# Fitting a nanobody to an ABM domain

## The starting design

The starting design is a 113-residue nanobody, a single antibody domain whose three variable loops are called CDR1, CDR2 and CDR3. Its target is a bacterial ABM domain-containing protein, of which the sequence here may be one domain. At the outset, the modelling cannot say with confidence how the nanobody sits on it.

Target sequence: MTITKRVTFIAKEGDEAKMKELLTAMVIPSKAEDGCILYDIYQYENNPRKFMAVETWRDEVALDGHKASAHYAVYKSSYEPFCDSKYSDELEILG

Starting nanobody: QVQLQESGGGLVQPGGSLRLSCAASGTTISLIMMGWYRQAPGKERELVASIISGSLTKYAESVEGRFTISRDNVKNTLYLQMNSLKPEDTAMYYCRDFNSGSWGQGTQVTVSS

The two are predicted to dock like this:
Amino acid sequence: MTITKRVTFIAKEGDEAKMKELLTAMVIPSKAEDGCILYDIYQYENNPRKFMAVETWRDEVALDGHKASAHYAVYKSSYEPFCDSKYSDELEILG
Amino acid sequence: QVQLQESGGGLVQPGGSLRLSCAASGTTISLIMMGWYRQAPGKERELVASIISGSLTKYAESVEGRFTISRDNVKNTLYLQMNSLKPEDTAMYYCRDFNSGSWGQGTQVTVSS
């Protein structure tokens, strides 16, 4: 069973460009992971502080591999200074 | 095929400096996340420095203020400038392309005491 997640980030005021750089840098290495079905990063057009990642992983083993990756470790250790809030949801794909 | 070749290691006295180079082919380093790792005898490889797209860099606490990661996009080469070297910096140093997961062969840094 696939795993689909949405992660929302609210950057600190003035740190929008840094958050954008960090999240954008995650795209290519994450898409290259075995078991990555979807990995897209969005910035809201009407709120430059707001970002969304939508990810789909083949299974829980693939998601665990993502969380163990070097690029994930760099992101995880880097984002908090630029971030006011972060929250996530698990989603079911409807089509 | 991504290929990474490190150089610039050697023997140096405490307080000395070295600049490591990682020549890359099969990838464009200005477009990807890259990093330097090190492995001391009997220990696991640890991330020392990473360069994220644009101007973002990250360092391990143990090297911050002493080491600087940089790149030359024309030569497609990643660098690690290591200043104020200490005996505990002795290790095999590796560069890594985070996009492909590729490693270089490593270059030895030995800081004599």

All structures and binding effects described here are inferred by computation, and none is an observation. Residues are numbered sequentially along each chain, without an antibody numbering scheme. Each mutant is made from, and compared with, the best design so far, called the incumbent.

## The CDR1 and CDR2 loops

The S55T mutant is predicted to bind about as strongly as the incumbent. Threonine keeps the hydroxyl of the nanobody's Ser55, in CDR2, and adds a methyl group. Neither version settles into a reliable position on the target, so no contact can be assigned to either, and serine stays.

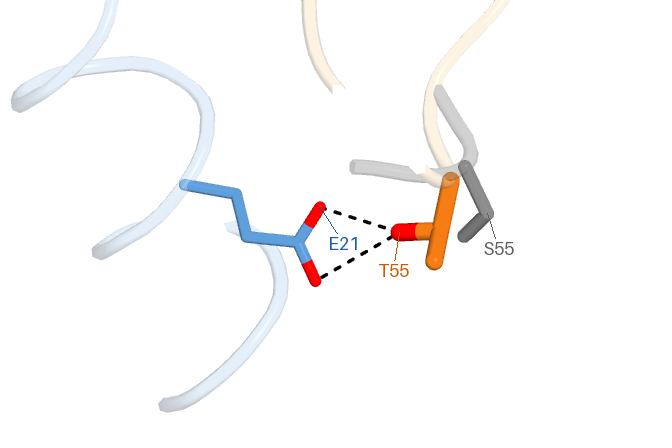
S55T beside target Glu21, with the old side chain in gray, the new one in orange and the target's residue in blue. These views use one predicted model apiece and draw its polar contacts as dashes; a bond that most other predictions lack is treated as absent in the text.

With T57E, the nanobody is again expected to be about as tight a binder as the incumbent. The substitution brings a negative charge into CDR2, but the placement remains uncertain and no partner for the glutamate emerges. Thr57 is retained.

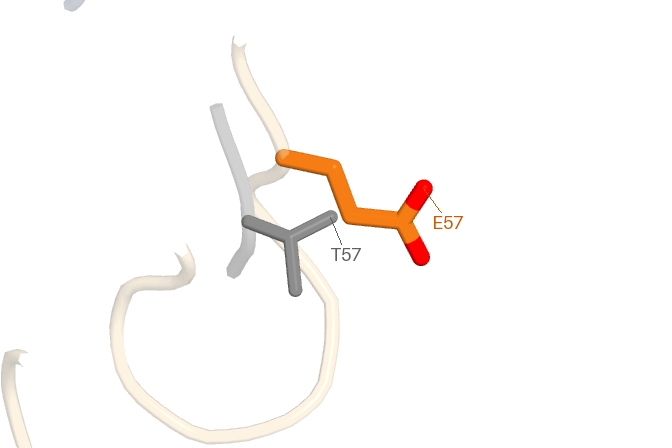
T57E, with no target residue near enough to be drawn.

L56T is computed to reduce affinity. It replaces a sizeable hydrophobic side chain in CDR2 with a shorter, polar one. A loss of burial is a plausible cause, although neither complex is defined well enough to show it. Leu56 stays.

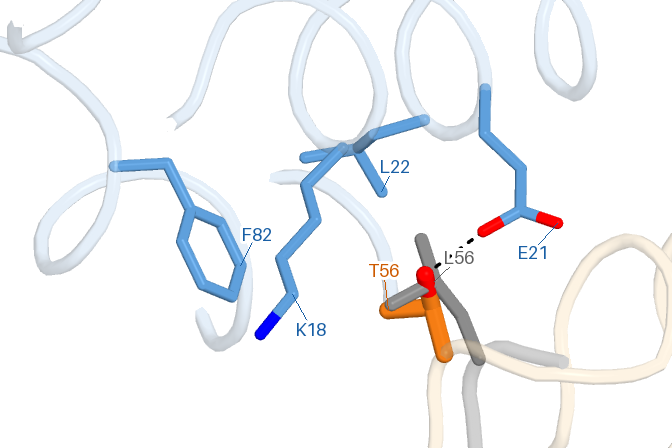
L56T with target Lys18, Glu21, Leu22 and Phe82.

The L31V mutant matches the incumbent, more or less, in predicted binding. This CDR1 side chain loses a carbon and remains hydrophobic. The binding mode is as unresolved as before, and the substitution is not adopted.

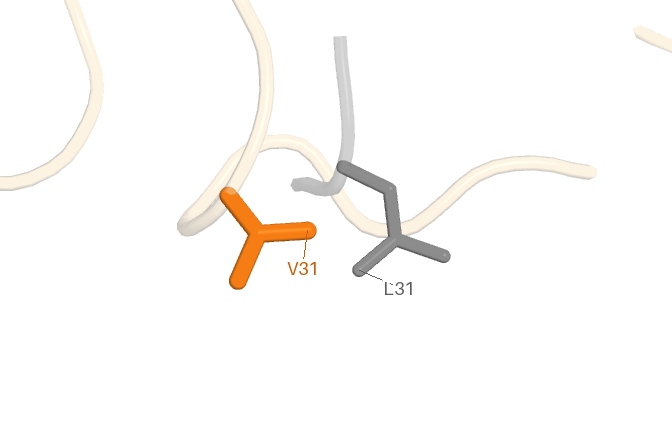
L31V, shown without target residues because none lies close by.

M33Y gives what is modelled as a looser binder than the incumbent. The flexible, nonpolar Met33 of CDR1 becomes a rigid ring tipped with a hydroxyl. With no dependable structure for either complex, the cost cannot be traced to the ring or to its polar tip. Methionine is kept.

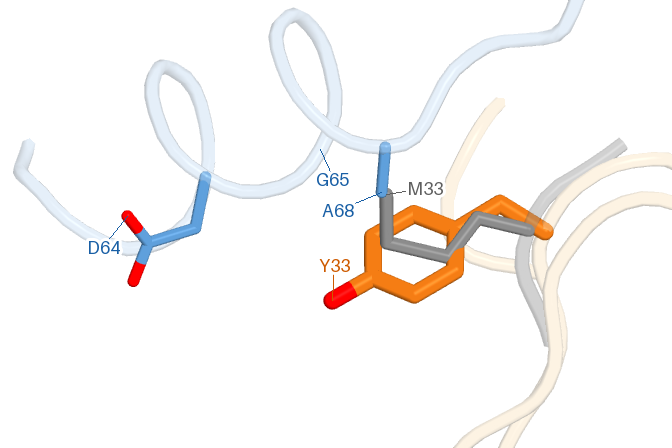
M33Y with target Asp64, Gly65 and Ala68, the old binder overlaid on the mutant's pose.

The predicted effect of M33N is also to lower affinity, and it too is set aside. Asparagine is shorter and much more polar than methionine. Both replacements add a polar group at position 33, which may be unwelcome there, but this mutant supplies no trustworthy contacts to test the idea.

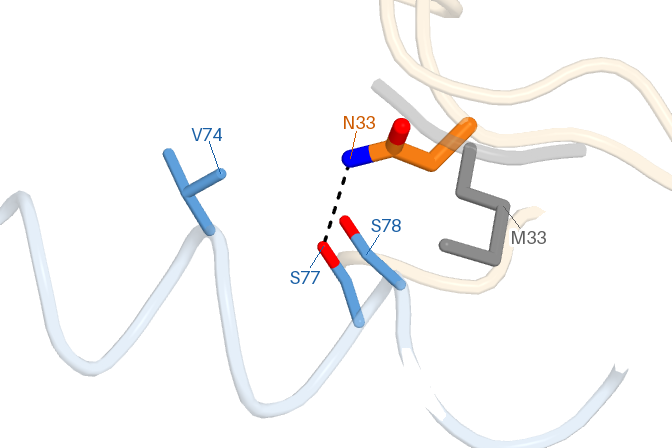
M33N with target Val74, Ser77 and Ser78, the old binder superimposed on the mutant's pose.

For G54R, computed binding is about as strong as the incumbent's. Where Gly54 of CDR2 had no assignable contact, the arginine just grazes target Glu21. Opposite charges can attract, but so marginal an encounter apparently adds little. The starting design remains the incumbent.

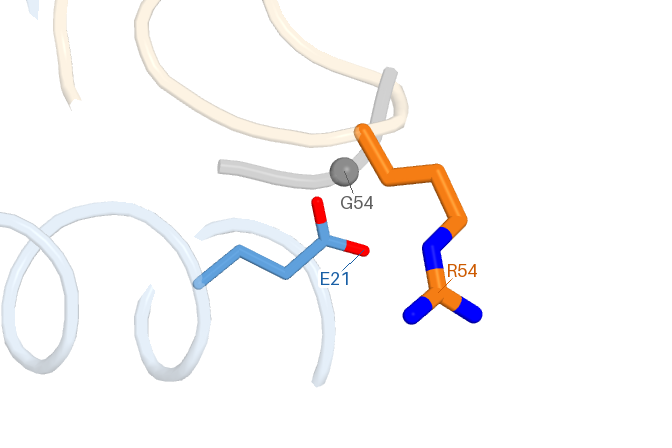
G54R and target Glu21.

## CDR3 and the side chains of the other loops

K58L and R96M together produce a binder predicted to be tighter than the incumbent. Each exchanges a positive charge for a nonpolar side chain, and the complex now has a definite arrangement. Leu58 in CDR2 rests against target Phe82, while Met96 in CDR3 meets target Ala70.

Burying a charge without a partner is costly because its bound water must be shed, so removing these charges may let the surfaces close. Neither substitution is tested alone, and the credit belongs to the pair. Both are carried forward in the new incumbent.

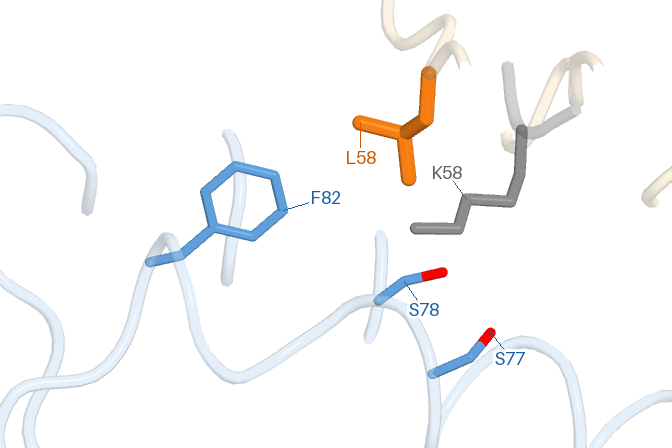
The K58L substitution with target Ser77, Ser78 and Phe82.

The combination of S55T and L56V is computed to reduce affinity sharply. In the incumbent, Ser55 hydrogen-bonds to target Glu21. Leu56 lies against target Lys18, Glu21 and Leu22, and makes a backbone hydrogen bond to Glu21 as well. The mutant has no well-defined docking position and is discarded.

Both new side chains branch next to the backbone, which can restrict a loop, and valine has less reach than leucine. The earlier results for S55T and L56T cast more suspicion on position 56, but they come from a different background and cannot settle the matter.

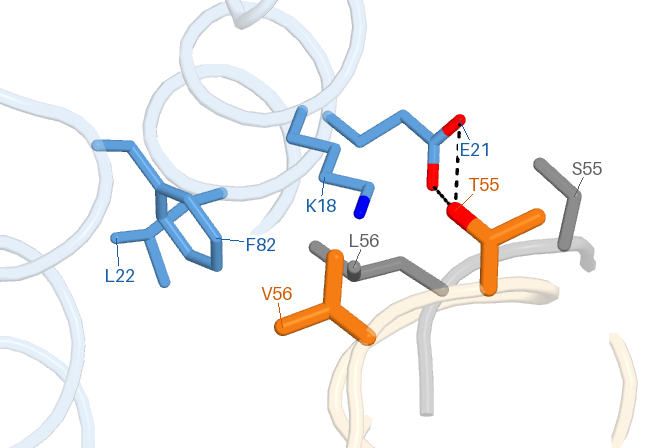
L56V and S55T with target Lys18, Glu21, Leu22 and Phe82.

The mutant carrying M33Q and L56H is expected to bind far less strongly than the incumbent. Met33 had been nestled against target Ala25 and His71, and Leu56 against the patch around target Leu22. With more polar side chains at both positions, the nanobody can no longer be placed reliably. Loss of hydrophobic burial would fit the earlier single substitutions, though the shares of the two changes are unknown. Neither is kept.

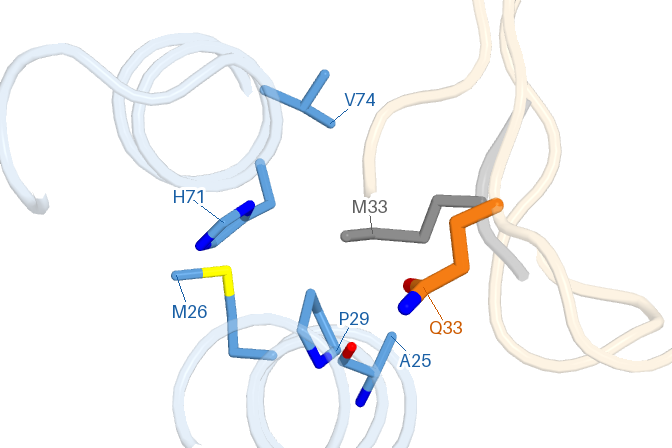
M33Q, laid onto the earlier design's pose, with target Ala25, Met26, Pro29, His71 and Val74.

## Position 98 in CDR3

F98Y yields a tighter binder than the incumbent in the prediction. Phe98 lay against target Ala70 and Val74, with hydrogen bonding to His71 through backbone atoms. Tyr98 lacks that bonding but makes close contact with all three residues.

The rest of the interface shifts too. The nanobody's Met33, Ser50 and Ile52 all come to touch target Val74, while Met33 leaves Ala25, Leu58 leaves Phe82 and Met96 leaves Ala70. No hydrogen bond appears for the new hydroxyl, so the gain may come from a snugger fit around Val74. This mutant becomes the incumbent.

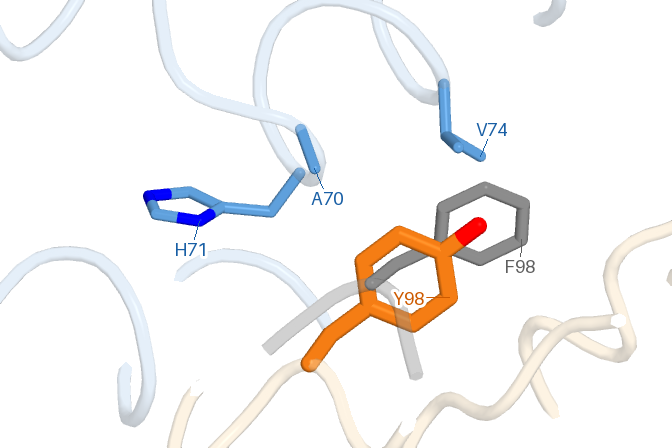
F98Y with target Ala70, His71 and Val74.

Y98D is predicted to weaken binding greatly. The ring that covered target Ala70, His71 and Val74 gives way to a short carboxylate, and the complex loses its defined arrangement. Aspartate offers little surface to alanine and valine and is expensive to remove from water, either of which could explain the drop. Tyr98 stays.

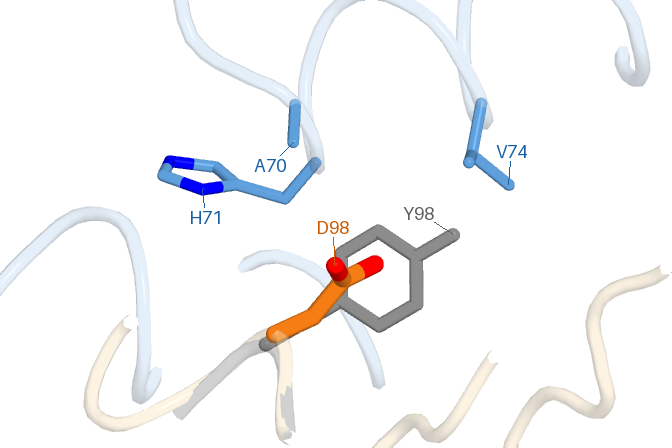
Y98D, superimposed on the earlier design's pose, with target Ala70, His71 and Val74.

## Around positions 33 and 53

The S53K mutant binds less strongly than the incumbent, according to the calculation. Ser53 in CDR2 both touches target Glu21 and hydrogen-bonds to it, whereas lysine keeps only the touch. The nanobody's Leu56 also loses contact with Glu21, although its Ile32 reaches target Ala25.

A lysine near a glutamate might seem an obvious salt bridge, yet none forms in the model. The short serine probably holds its polar group at a more suitable distance, and it is retained.

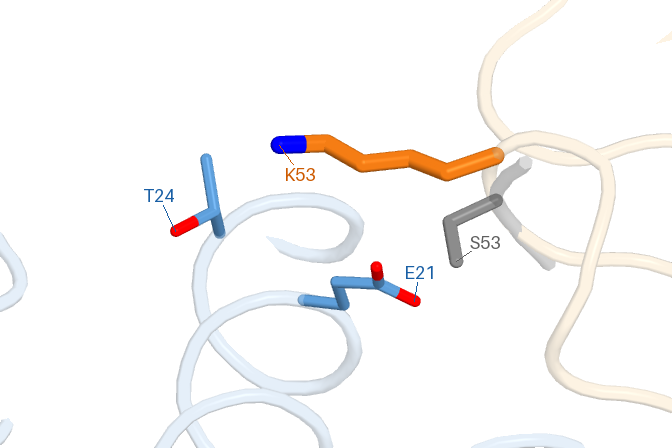
S53K with target Glu21 and Thr24.

M33F makes the nanobody a tighter predicted binder than the incumbent. Met33 touched target His71 and Val74, and the phenylalanine keeps these while extending to Ala25 and Pro29. Its broad nonpolar ring thus spans two helical stretches of the target, which likely accounts for the gain.

The contrast with M33Y could reflect the tyrosine hydroxyl, but that substitution was made before the design had a settled binding mode, so the two are not directly comparable. Phe33 is carried forward.

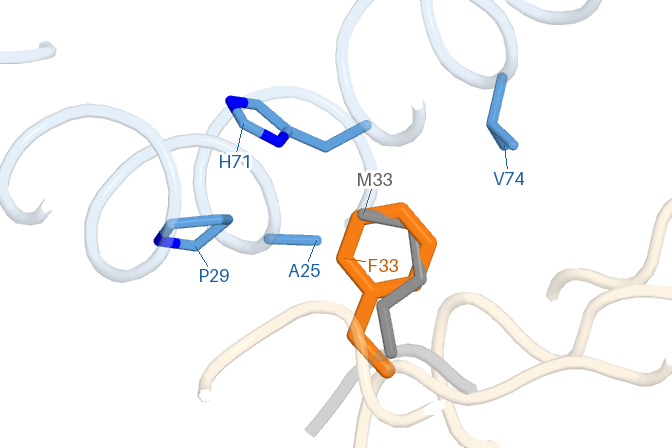
M33F with target Ala25, Pro29, His71 and Val74.

I32N is computed to enhance affinity. Neither isoleucine nor asparagine at this CDR1 position touches the target consistently, so the contacts do not explain the result. An effect on the loop's shape or solvation is conceivable. Asn32 joins the incumbent.

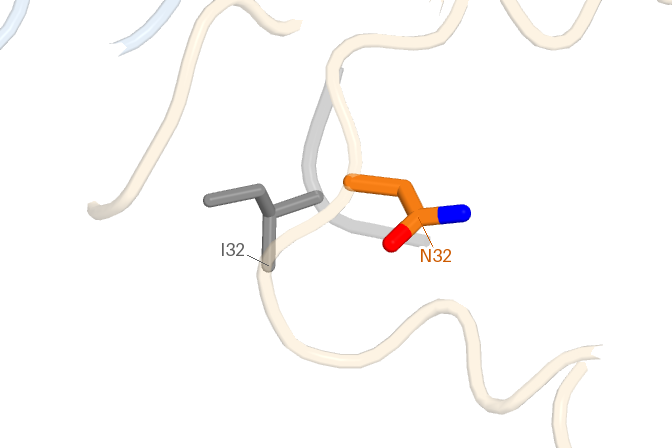
I32N, with no target residue close enough to appear.

The F33I mutant is predicted to bind much less strongly than the incumbent. Phe33 now contacts target Ala25, His71 and Val74, and isoleucine holds on to Ala25 alone. The nanobody's Ser50 also parts from Val74, while its Leu58 picks up target Ser77.

Isoleucine is strongly hydrophobic, so that property alone is apparently not enough. The position seems to need the reach to cross to His71 and Val74, which both methionine and phenylalanine have shown. Phe33 stays.

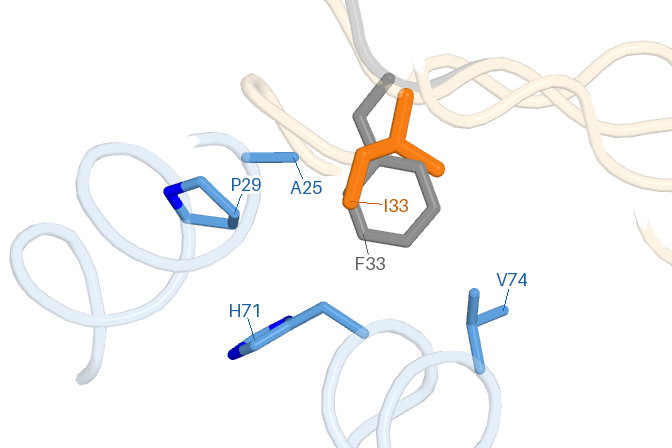
F33I with target Ala25, Pro29, His71 and Val74.

S53R combined with L56E gives what is expected to be a far looser binder than the incumbent. Before the change, Ser53 hydrogen-bonds to target Glu21, and Leu56 sits against target Leu22 and Phe82. Afterward, no binding mode can be assigned with confidence.

Arginine may be too long for the serine's role, as lysine seemed to be. Glutamate would bring a charge to a nonpolar patch, close to the like-charged Glu21. Either could do the damage, and both are dropped.

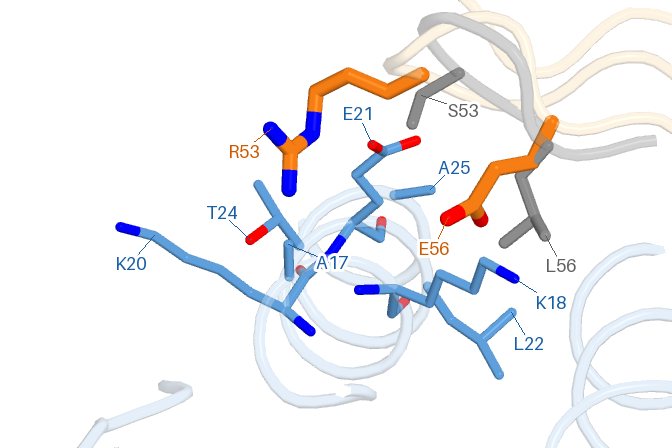
L56E and S53R, laid onto the earlier design's pose, with target residues including Lys18, Glu21, Leu22 and Ala25.

The pairing of I52V with G54L lowers predicted affinity. Ile52 in CDR2 bridges target Leu22 and Val74, while the smaller valine reaches only Leu22. Gly54 merely brushed target Glu21; in the mutant, Leu54 and Ser55 make backbone hydrogen bonds to that residue and Leu56 leans against it.

These additions evidently do not compensate. The lost bridge to Val74 may be responsible, or replacing glycine may strain the loop, although G54R was tolerated in the starting design. The incumbent is unchanged.

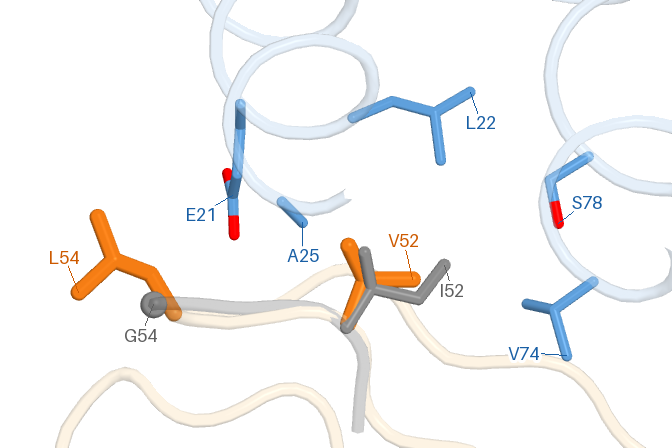
I52V and G54L with target Glu21, Leu22, Ala25, Val74 and Ser78.

## The assembled interface

The best design overall carries I32N, M33F, K58L, R96M and F98Y. It is predicted to bind far more strongly than the starting nanobody, and its interface is modelled with confidence.

Final nanobody: QVQLQESGGGLVQPGGSLRLSCAASGTTISLNFMGWYRQAPGKERELVASIISGSLTLYAESVEGRFTISRDNVKNTLYLQMNSLKPEDTAMYYCMDYNSGSWGQGTQVTVSS

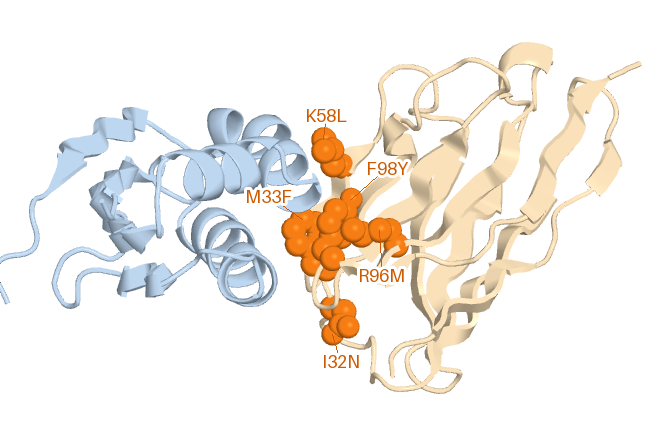
The whole final complex, with the target in pale blue, the binder in pale orange and the side chains that differ from the start as orange spheres.

## What this target wants from a binder

The predictions favor largely nonpolar coverage of a helical surface centered on target Val74, which the nanobody's Phe33, Ser50, Ile52, Leu58 and Tyr98 all touch. Aromatic rings do best at two of these positions: phenylalanine at 33, reaching from target Ala25 to His71, and tyrosine at 98, lying over Ala70 and His71. Beside it, the nanobody's Asn99 meets target Ile28.

In CDR2, the models favor full-sized aliphatic side chains, with Ile52 linking target Leu22 to Val74 and Leu56 covering Leu22 and Phe82. A small hydrogen-bonding residue, Ser53, suits target Glu21. Uncharged residues at 58 and 96 are favored as a pair, and asparagine at 32 helps without a steady contact.

The predictions argue against polar or short, branched side chains at 33 and 56, aspartate at 98, and long cations at 53, with the caution that several of these were tested only in pairs. Extra bonds to Glu21 do not appear to be worth a poorer fit around Val74.